The starting design was an antibody Fv set against a largely helical face of a DUF3841 domain-containing protein from an unclassified Lysinibacillus. Every complex described here was modelled, and every outcome was predicted from those models rather than measured.

Target sequence: MTLYYSIQPRKIWEKFMKQGYMEGNNEYGLYSEHYQWMMEQMSKRLANYKGEYPVWLWTEIPEFYRFRFSDVARKKFVLLTIELDDKDVLLSDFEAWHVPLNSGSFDNDIILPRVYKYNRNVDMSDWEKIFDFDWLKTNFYENESEELCLQGTTGKISVEKVVAVKYFTSKKLNLRI

Starting Fv: VH: QVQLQQSRAELARPGASVKMSCKASGYNFEFNAIQWVKQRPGQALEWIGYIFPLTGDTKNNQKFKDKATLTADKSSSTAYMQLSSLTSDDSAVYYCARSYFGTWYWGQGTTLTVSS VL: DIVLTQSPAILSVTPGDSVSLSCRASQSVRNGLHWYQQRSHESPRLLITYAGQLQSGIPSRFSGNGSGTDFTLNINSVETEDFGMYFCQQSYSYPLTFGGGTKLEIK

Here is the predicted structure of the unmutated complex.
Amino acid sequence: MTLYYSIQPRKIWEKFMKQGYMEGNNEYGLYSEHYQWMMEQMSKRLANYKGEYPVWLWTEIPEFYRFRFSDVARKKFVLLTIELDDKDVLLSDFEAWHVPLNSGSFDNDIILPRVYKYNRNVDMSDWEKIFDFDWLKTNFYENESEELCLQGTTGKISVEKVVAVKYFTSKKLNLRI
Amino acid sequence: QVQLQQSRAELARPGASVKMSCKASGYNFEFNAIQWVKQRPGQALEWIGYIFPLTGDTKNNQKFKDKATLTADKSSSTAYMQLSSLTSDDSAVYYCARSYFGTWYWGQGTTLTVSS
Amino acid sequence: DIVLTQSPAILSVTPGDSVSLSCRASQSVRNGLHWYQQRSHESPRLLITYAGQLQSGIPSRFSGNGSGTDFTLNINSVETEDFGMYFCQQSYSYPLTFGGGTKLEIK
């Protein structure tokens, strides 16, 4: 059992409490097929996954979690602490995830940290490197002072798995990618 | 190899309904949307909508909201489109397609003829 | 709805000519623009995704460029197998929409 963290709009958390479980949605727009690829990976890698839309998790409380860019500043949120079995959570590197999300590939130019190659014919098996943390430490990051930033995906989460709730109002921040 | 096999040509009368099928093979059917497209002779393609078979969620072009109903059967790897209240404007070739990262893998099309 | 306007409607050429087909969107679709070839009585065949990404198995004489609202499909040295209809399609915003097409025909 491991602690994970999720930041949710307060109204969404109220909905989850009323229905008894947390769930993801399909509001991915242009990126719908990239998230469908992640769901296929979850189906391959998580024995108990039932094809639900992903709930996204952090393995550590994000730095500056109280700040939001643009039009989501001054909105009511919750920081949820959730206790889950590790076998039910698919971990990936947050920065590396942006390569699949942008239809990129990991190639020789990507050995340099945070350099992405977009708009190529892609080999989808190449994208599975987001789950290969030893490879990422050696080939995606410079491996000096950089560390993986782990995110998780899972299916439905019973609200009884939530062990702490911290209410906050977001503050404005200037930059977002 | 990805293949989408569509049902045979349909002849229908105005006011009837028709349900056409799109059977998929060569990939994991559940994890990719099936798109539906209309093409009348000499006219541009029109997007009808999609279904995501894993969840059953659909998105329809507003123009076809009351015309087309999209469903899928995961156990048979088959998507369906039902067209209701048929008129002569519904006479067209209808395609299904698997969408996969900018690539659409098209079925062969089903021709619908609506005549009195 | 995003309207895609293709020009010219008909393009008559001799094999060996190089041609450019235009697709203009009524508002920005960023790079979410795709090109299809459709021969008579056939399903559309994908040529280019995301404005410029050439599909596997498509000859290198095909290329695409553009972003935002103005997009071009280029065919360097047209071959006899290239005659037919060409459509653009946007995947940026629902509803998904197609251009009216350009017919590439032999002069």

H: and L: mark the antibody's heavy and light chains, and residues without a prefix belong to the target. Numbering runs sequentially along each chain rather than following an antibody scheme.

The heavy chain made most of the contacts. In CDR-H1, H:Phe31 lay against the target's Met39, Glu40 and Ser43. CDR-H2 gathered around Tyr53, with H:Phe52 resting on it and both H:Thr55 and H:Asp57 hydrogen bonding to it. CDR-H3 held Glu33 through H:Ser99 and the backbones of H:Tyr100 and H:Phe101, while those two aromatic residues reached Met124. The light chain met the target near Leu30, Asn119 and Arg120. Each candidate was built on the best design so far, called the parent, and compared with it.

The first candidate combined L:Asn31 to Asp in CDR-L1 with L:Gln53 to Asn in CDR-L2. L:Asn31 had no lasting contact with the target, whereas L:Gln53 leaned on Asn119 and hydrogen bonded to the backbone of Arg120. The pair ranked higher, and both mutations were carried forward. The Fv shifted its position, L:Asp31 formed a salt bridge with Arg120, and L:Tyr50 came to rest against the same arginine, which the shorter L:Asn53 only grazed. The new charge pairing plausibly outweighed the lost hydrogen bond, although neither mutation was tested alone.

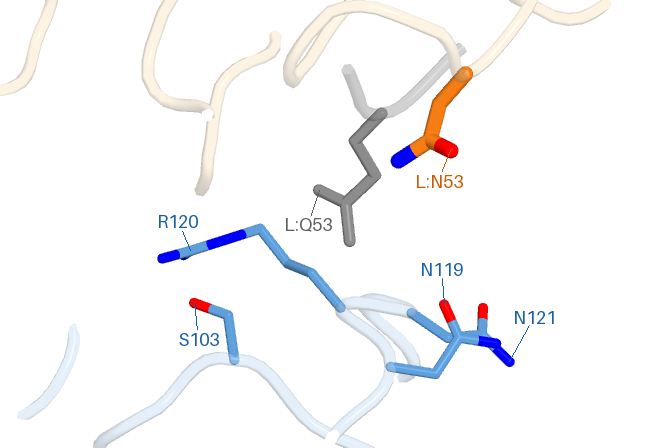
L:Gln53 to Asn near target Asn119, Arg120 and Asn121, with the old side chain in gray, the new one in orange and the target residues in blue. Each close-up shows one of several predicted models, with close polar atoms joined by dashes; the text counts only contacts that most of the models share.

Next came H:Phe31 to Tyr together with L:Tyr50 to His in CDR-L2. The phenylalanine had covered Met39, Glu40 and Ser43, and the tyrosine had just gained its contact with Arg120. This candidate scored far below the parent. The model could not place it reliably on the target, so there were no new contacts to inspect. An added hydroxyl may have fitted poorly against the helix, or the smaller histidine may have been a poorer partner for the arginine.

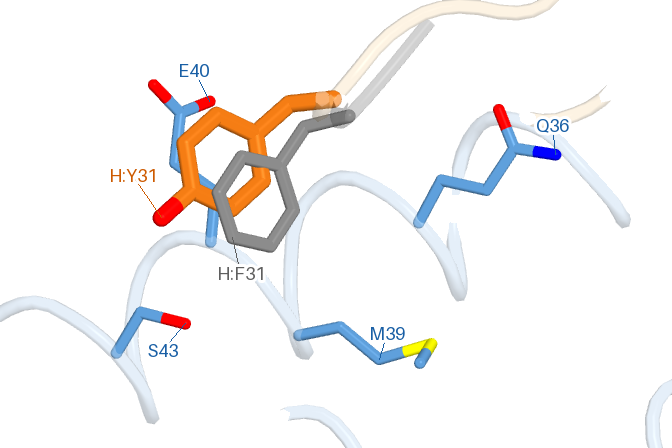
H:Phe31 to Tyr beside target Gln36, Met39, Glu40 and Ser43.

H:Tyr50 to Trp enlarged a CDR-H2 residue that only brushed Ser32. The modelled interaction got weaker, and the tyrosine stayed. Despite its size, the tryptophan found no consistent contact with the target, which suggests that the larger ring could not point in a useful direction from this position.

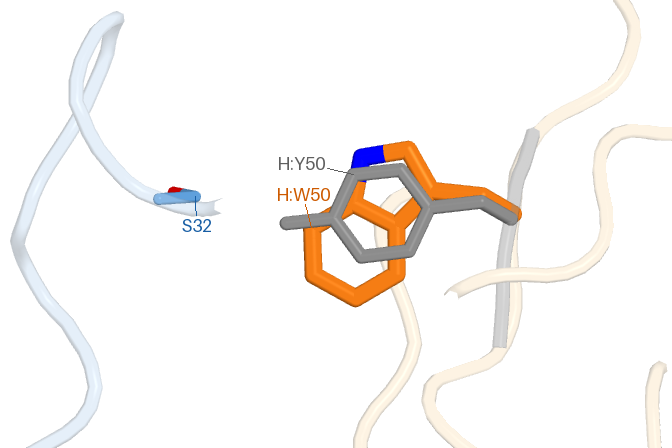
H:Tyr50 to Trp, shown with target Ser32.

Further along that loop, H:Thr55 to Gln replaced a residue that both hydrogen bonded to Tyr53 and sat snugly against it. The mutation was predicted to destabilize the complex severely, and no dependable binding arrangement emerged. Glutamine can form hydrogen bonds too, but it is longer and more flexible. The compact, branched threonine probably held its hydroxyl and its carbon atoms at just the distance Tyr53 required.

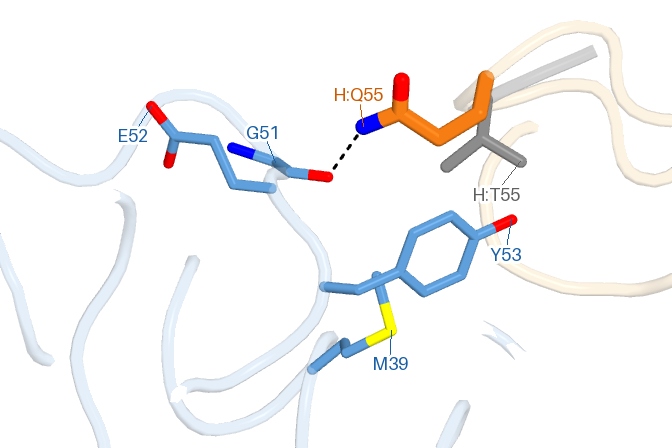
H:Thr55 to Gln with target Met39, Gly51, Glu52 and Tyr53.

Another candidate paired H:Asn32 to Leu in CDR-H1 with H:Ser99 to Gly in CDR-H3. The asparagine made only glancing contact with Gln36, while the serine hydrogen bonded to Glu33. It ranked lower than the parent. Leucine engaged Gln36 no better, and glycine gave up the bond to Glu33. Across the interface, L:Asp31 and L:Tyr50 also lost their hold on Arg120. Removing the serine hydroxyl, and perhaps loosening the loop, is a reasonable explanation, but the leucine may have contributed.

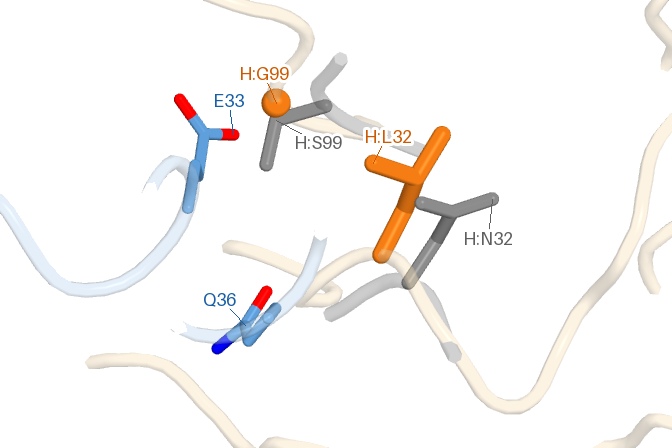
H:Ser99 to Gly and H:Asn32 to Leu near target Glu33 and Gln36.

H:Phe101 to Tyr added a hydroxyl to a CDR-H3 residue that, in the parent, was nestled among Glu33, His34, Val122, Met124 and Trp127, with its backbone bonded to Glu33. By the model, the result was much less likely to bind, and its placement on the target was uncertain. The likely problem was the largely nonpolar pocket around the ring. A buried hydroxyl needs both room and a hydrogen bonding partner to make up for the water it sheds.

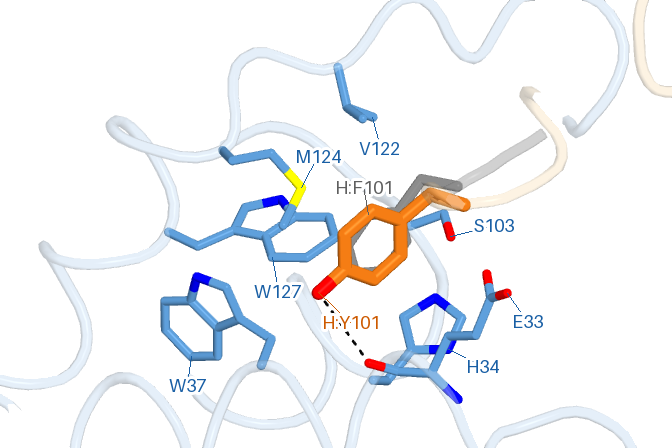
H:Phe101 to Tyr among target Glu33, His34, Trp37, Val122, Met124 and Trp127.

H:Phe52 to Val was then tried alongside L:Tyr94 to Asp in CDR-L3. The phenylalanine spanned Gln36, Met39 and Tyr53, whereas the tyrosine hardly reached Gly29. The candidate ranked far lower and gave no trustworthy complex. Valine is hydrophobic but probably too short to bridge those target residues. The new light chain charge could also have carried a cost, and the two effects could not be separated.

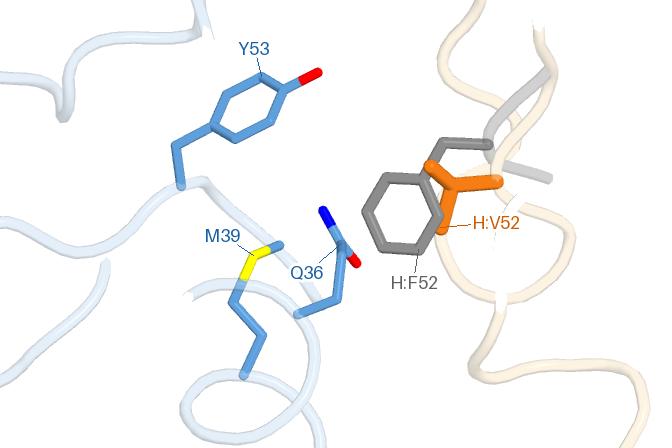
H:Phe52 to Val facing target Gln36, Met39 and Tyr53.

The following candidate carried H:Thr55 to Tyr and L:Asn53 to Arg. The threonine was still bonded to and pressed against the target's Tyr53, and the asparagine just skimmed Arg120. The modelled interaction became much weaker, with no clear docking position. Arginine might have been repelled by Arg120. Still, the earlier glutamine result showed that a longer side chain in place of H:Thr55 could be enough for a drop this large, and a bulky tyrosine fitted the same reading.

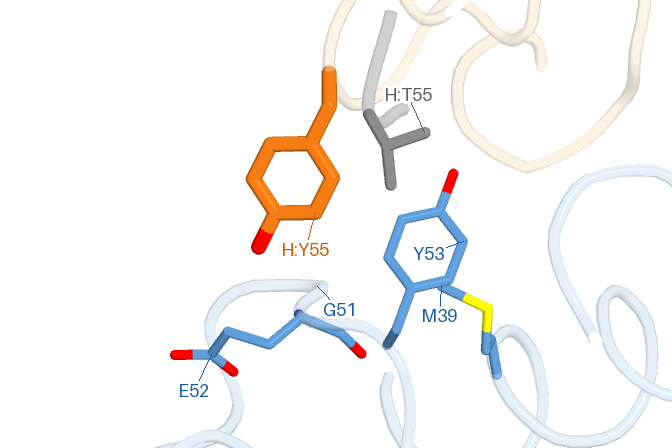
H:Thr55 to Tyr next to target Met39, Gly51, Glu52 and Tyr53.

In CDR-H1, H:Ala33 to Asn changed a small side chain that scarcely touched Gln36. This mutation was predicted to stabilize the complex, and the candidate became the new parent. H:Asn33 hydrogen bonded to Gln36. It apparently supplied the reach and the polar group that alanine lacked, and two amides make natural partners because each can both donate and accept a hydrogen bond.

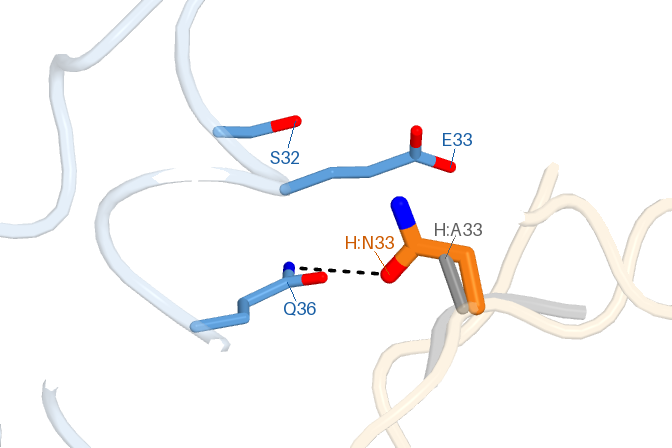
H:Ala33 to Asn alongside target Ser32, Glu33 and Gln36.

H:Asn33 to Asp then swapped that partner of Gln36 for a charged residue of nearly the same shape. It scored below the parent, so asparagine was retained. The aspartate still bonded to Gln36, and L:Asp31 even gained contacts with Tyr116 and the backbone of Lys117, so the contacts alone did not explain the drop. One possibility is that a negative charge was unwelcome so near the target's Glu33.

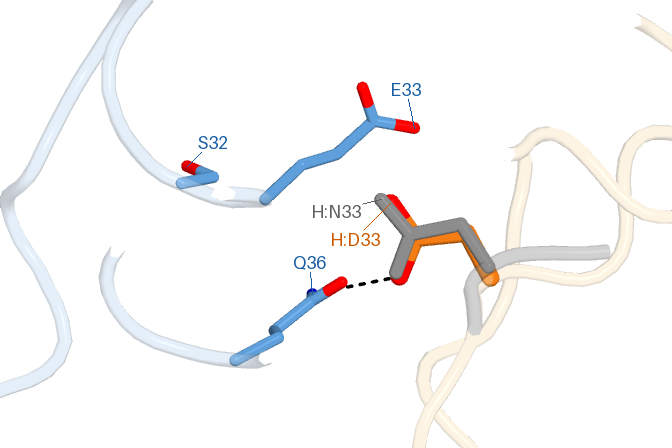
H:Asn33 to Asp alongside target Ser32, Glu33 and Gln36.

L:Leu54 to Phe altered a CDR-L2 position with no persistent target contact. The ranking was essentially unchanged, and the parent was kept. Phenylalanine did not engage the target either, consistent with a position that lay outside the working interface.

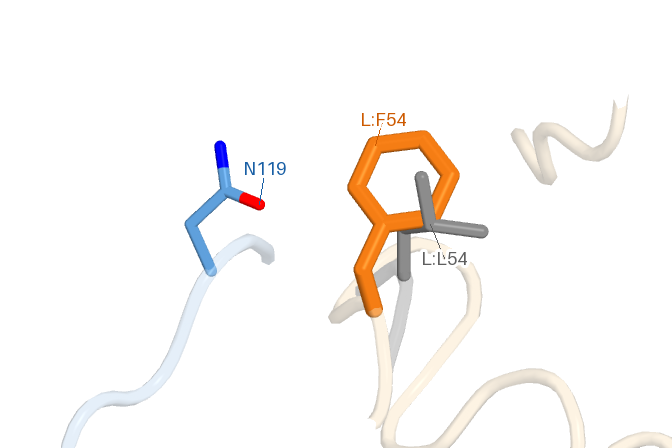
L:Leu54 to Phe, shown with target Asn119.

On the heavy chain, H:Leu54 to Val shortened the CDR-H2 residue that rested on Gly51. The modelled interaction got stronger, and valine was carried forward. It kept the Gly51 contact, and the differences appeared elsewhere in the loop. H:Tyr50 settled against Leu30 and hydrogen bonded to its backbone, H:Lys59 met Tyr31, and H:Asp57 lost a hydrogen bond to Asn26. The smaller, branched side chain may have let the whole loop seat more favorably.

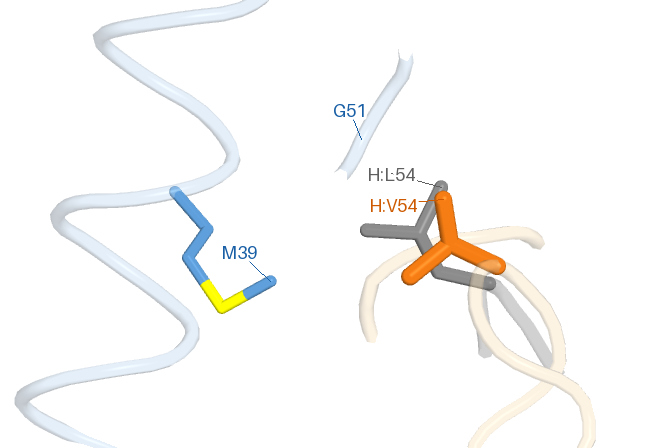
H:Leu54 to Val near target Met39 and Gly51.

L:Gly32 to Arg put a long, positive side chain at a CDR-L1 position that had made no regular contact with the target. The candidate scored far below its parent. The arginine reached Leu30 but also ended up close to Arg120. The Fv moved, and the contacts just gained by H:Tyr50 and H:Lys59 disappeared. Charge repulsion and added bulk probably combined to push the antibody out of position.

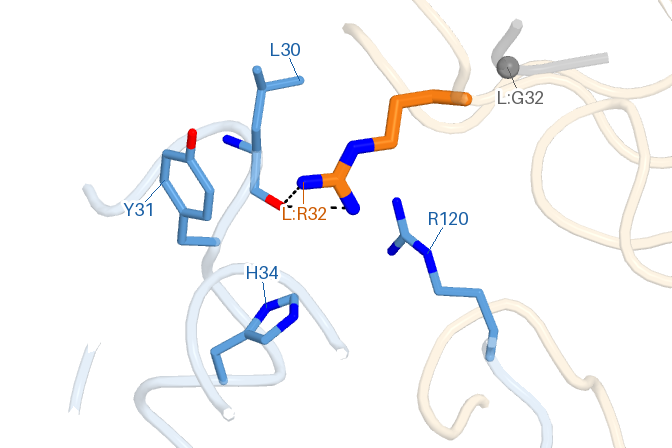
L:Gly32 to Arg with target Leu30, Tyr31, His34 and Arg120.

H:Glu30 to Leu in CDR-H1 was combined with H:Thr103 to Ile in CDR-H3. Neither original residue had a stable contact with the target. The model rated this candidate about as likely to bind as the parent, and the mutations were not kept. Both new side chains also stayed clear of the target, so their extra hydrophobic surface presumably had nothing there to cover.

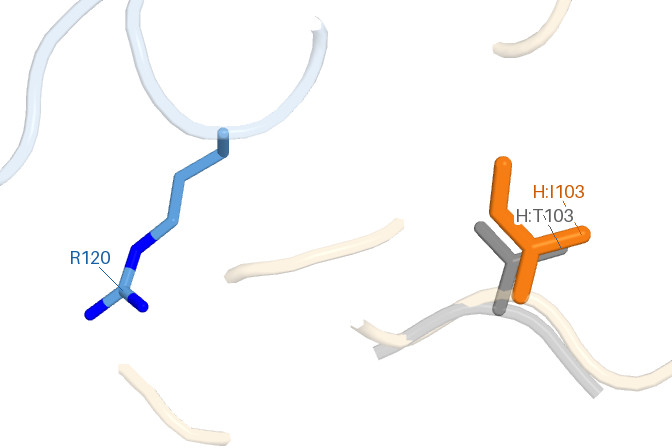
H:Thr103 to Ile, shown with target Arg120.

The best design overall therefore carried L:Asn31 to Asp, L:Gln53 to Asn, H:Ala33 to Asn and H:Leu54 to Val. It ranked far higher than the starting Fv, and its interface was predicted with confidence.

Final Fv: VH: QVQLQQSRAELARPGASVKMSCKASGYNFEFNNIQWVKQRPGQALEWIGYIFPVTGDTKNNQKFKDKATLTADKSSSTAYMQLSSLTSDDSAVYYCARSYFGTWYWGQGTTLTVSS VL: DIVLTQSPAILSVTPGDSVSLSCRASQSVRDGLHWYQQRSHESPRLLITYAGNLQSGIPSRFSGNGSGTDFTLNINSVETEDFGMYFCQQSYSYPLTFGGGTKLEIK

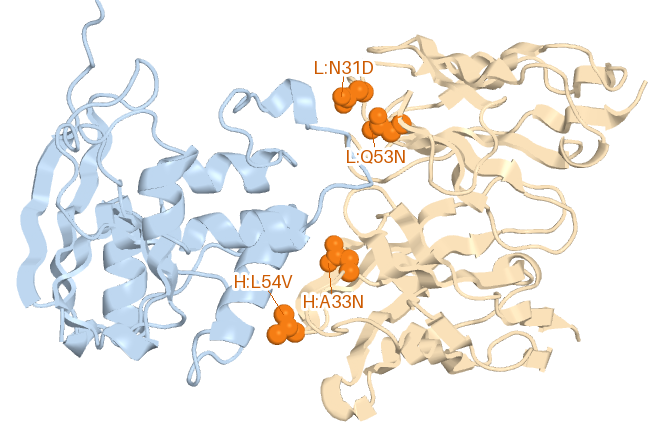
The whole final complex, with the target in pale blue, the binder in pale orange and the side chains that differ from the start as orange spheres.

For this target, the predictions favored an interface built around heavy chain aromatics: H:Phe101 against His34, Met124 and Trp127, H:Phe52 across Gln36, Met39 and Tyr53, and H:Phe31 on the helix from Met39 to Ser43. The case for phenylalanine was clearest at H:Phe101, the only one of these mutated alone. Around them, the model preferred short, neutral polar side chains, with H:Thr55 for Tyr53, H:Asn33 for Gln36 and probably H:Ser99 for Glu33. It also preferred the compact H:Val54 over Gly51, and tyrosine rather than tryptophan at H:Tyr50.

On the light chain, the predictions favored the acidic L:Asp31 and neutral L:Asn53 as a pair, facing the basic stretch from Lys117 to Arg120. Their exact partners varied: in the final complex L:Asp31 lay against Lys117 in place of its salt bridge to Arg120, and L:Asn53 bonded to the backbone of Tyr118. Added hydrophobic bulk away from the interface brought no predicted gain. The changes to avoid, by the model, were a hydroxyl on H:Phe101, a longer side chain at H:Thr55, a negative charge at H:Asn33 and a large positive residue at L:Gly32, close to the target's Arg120.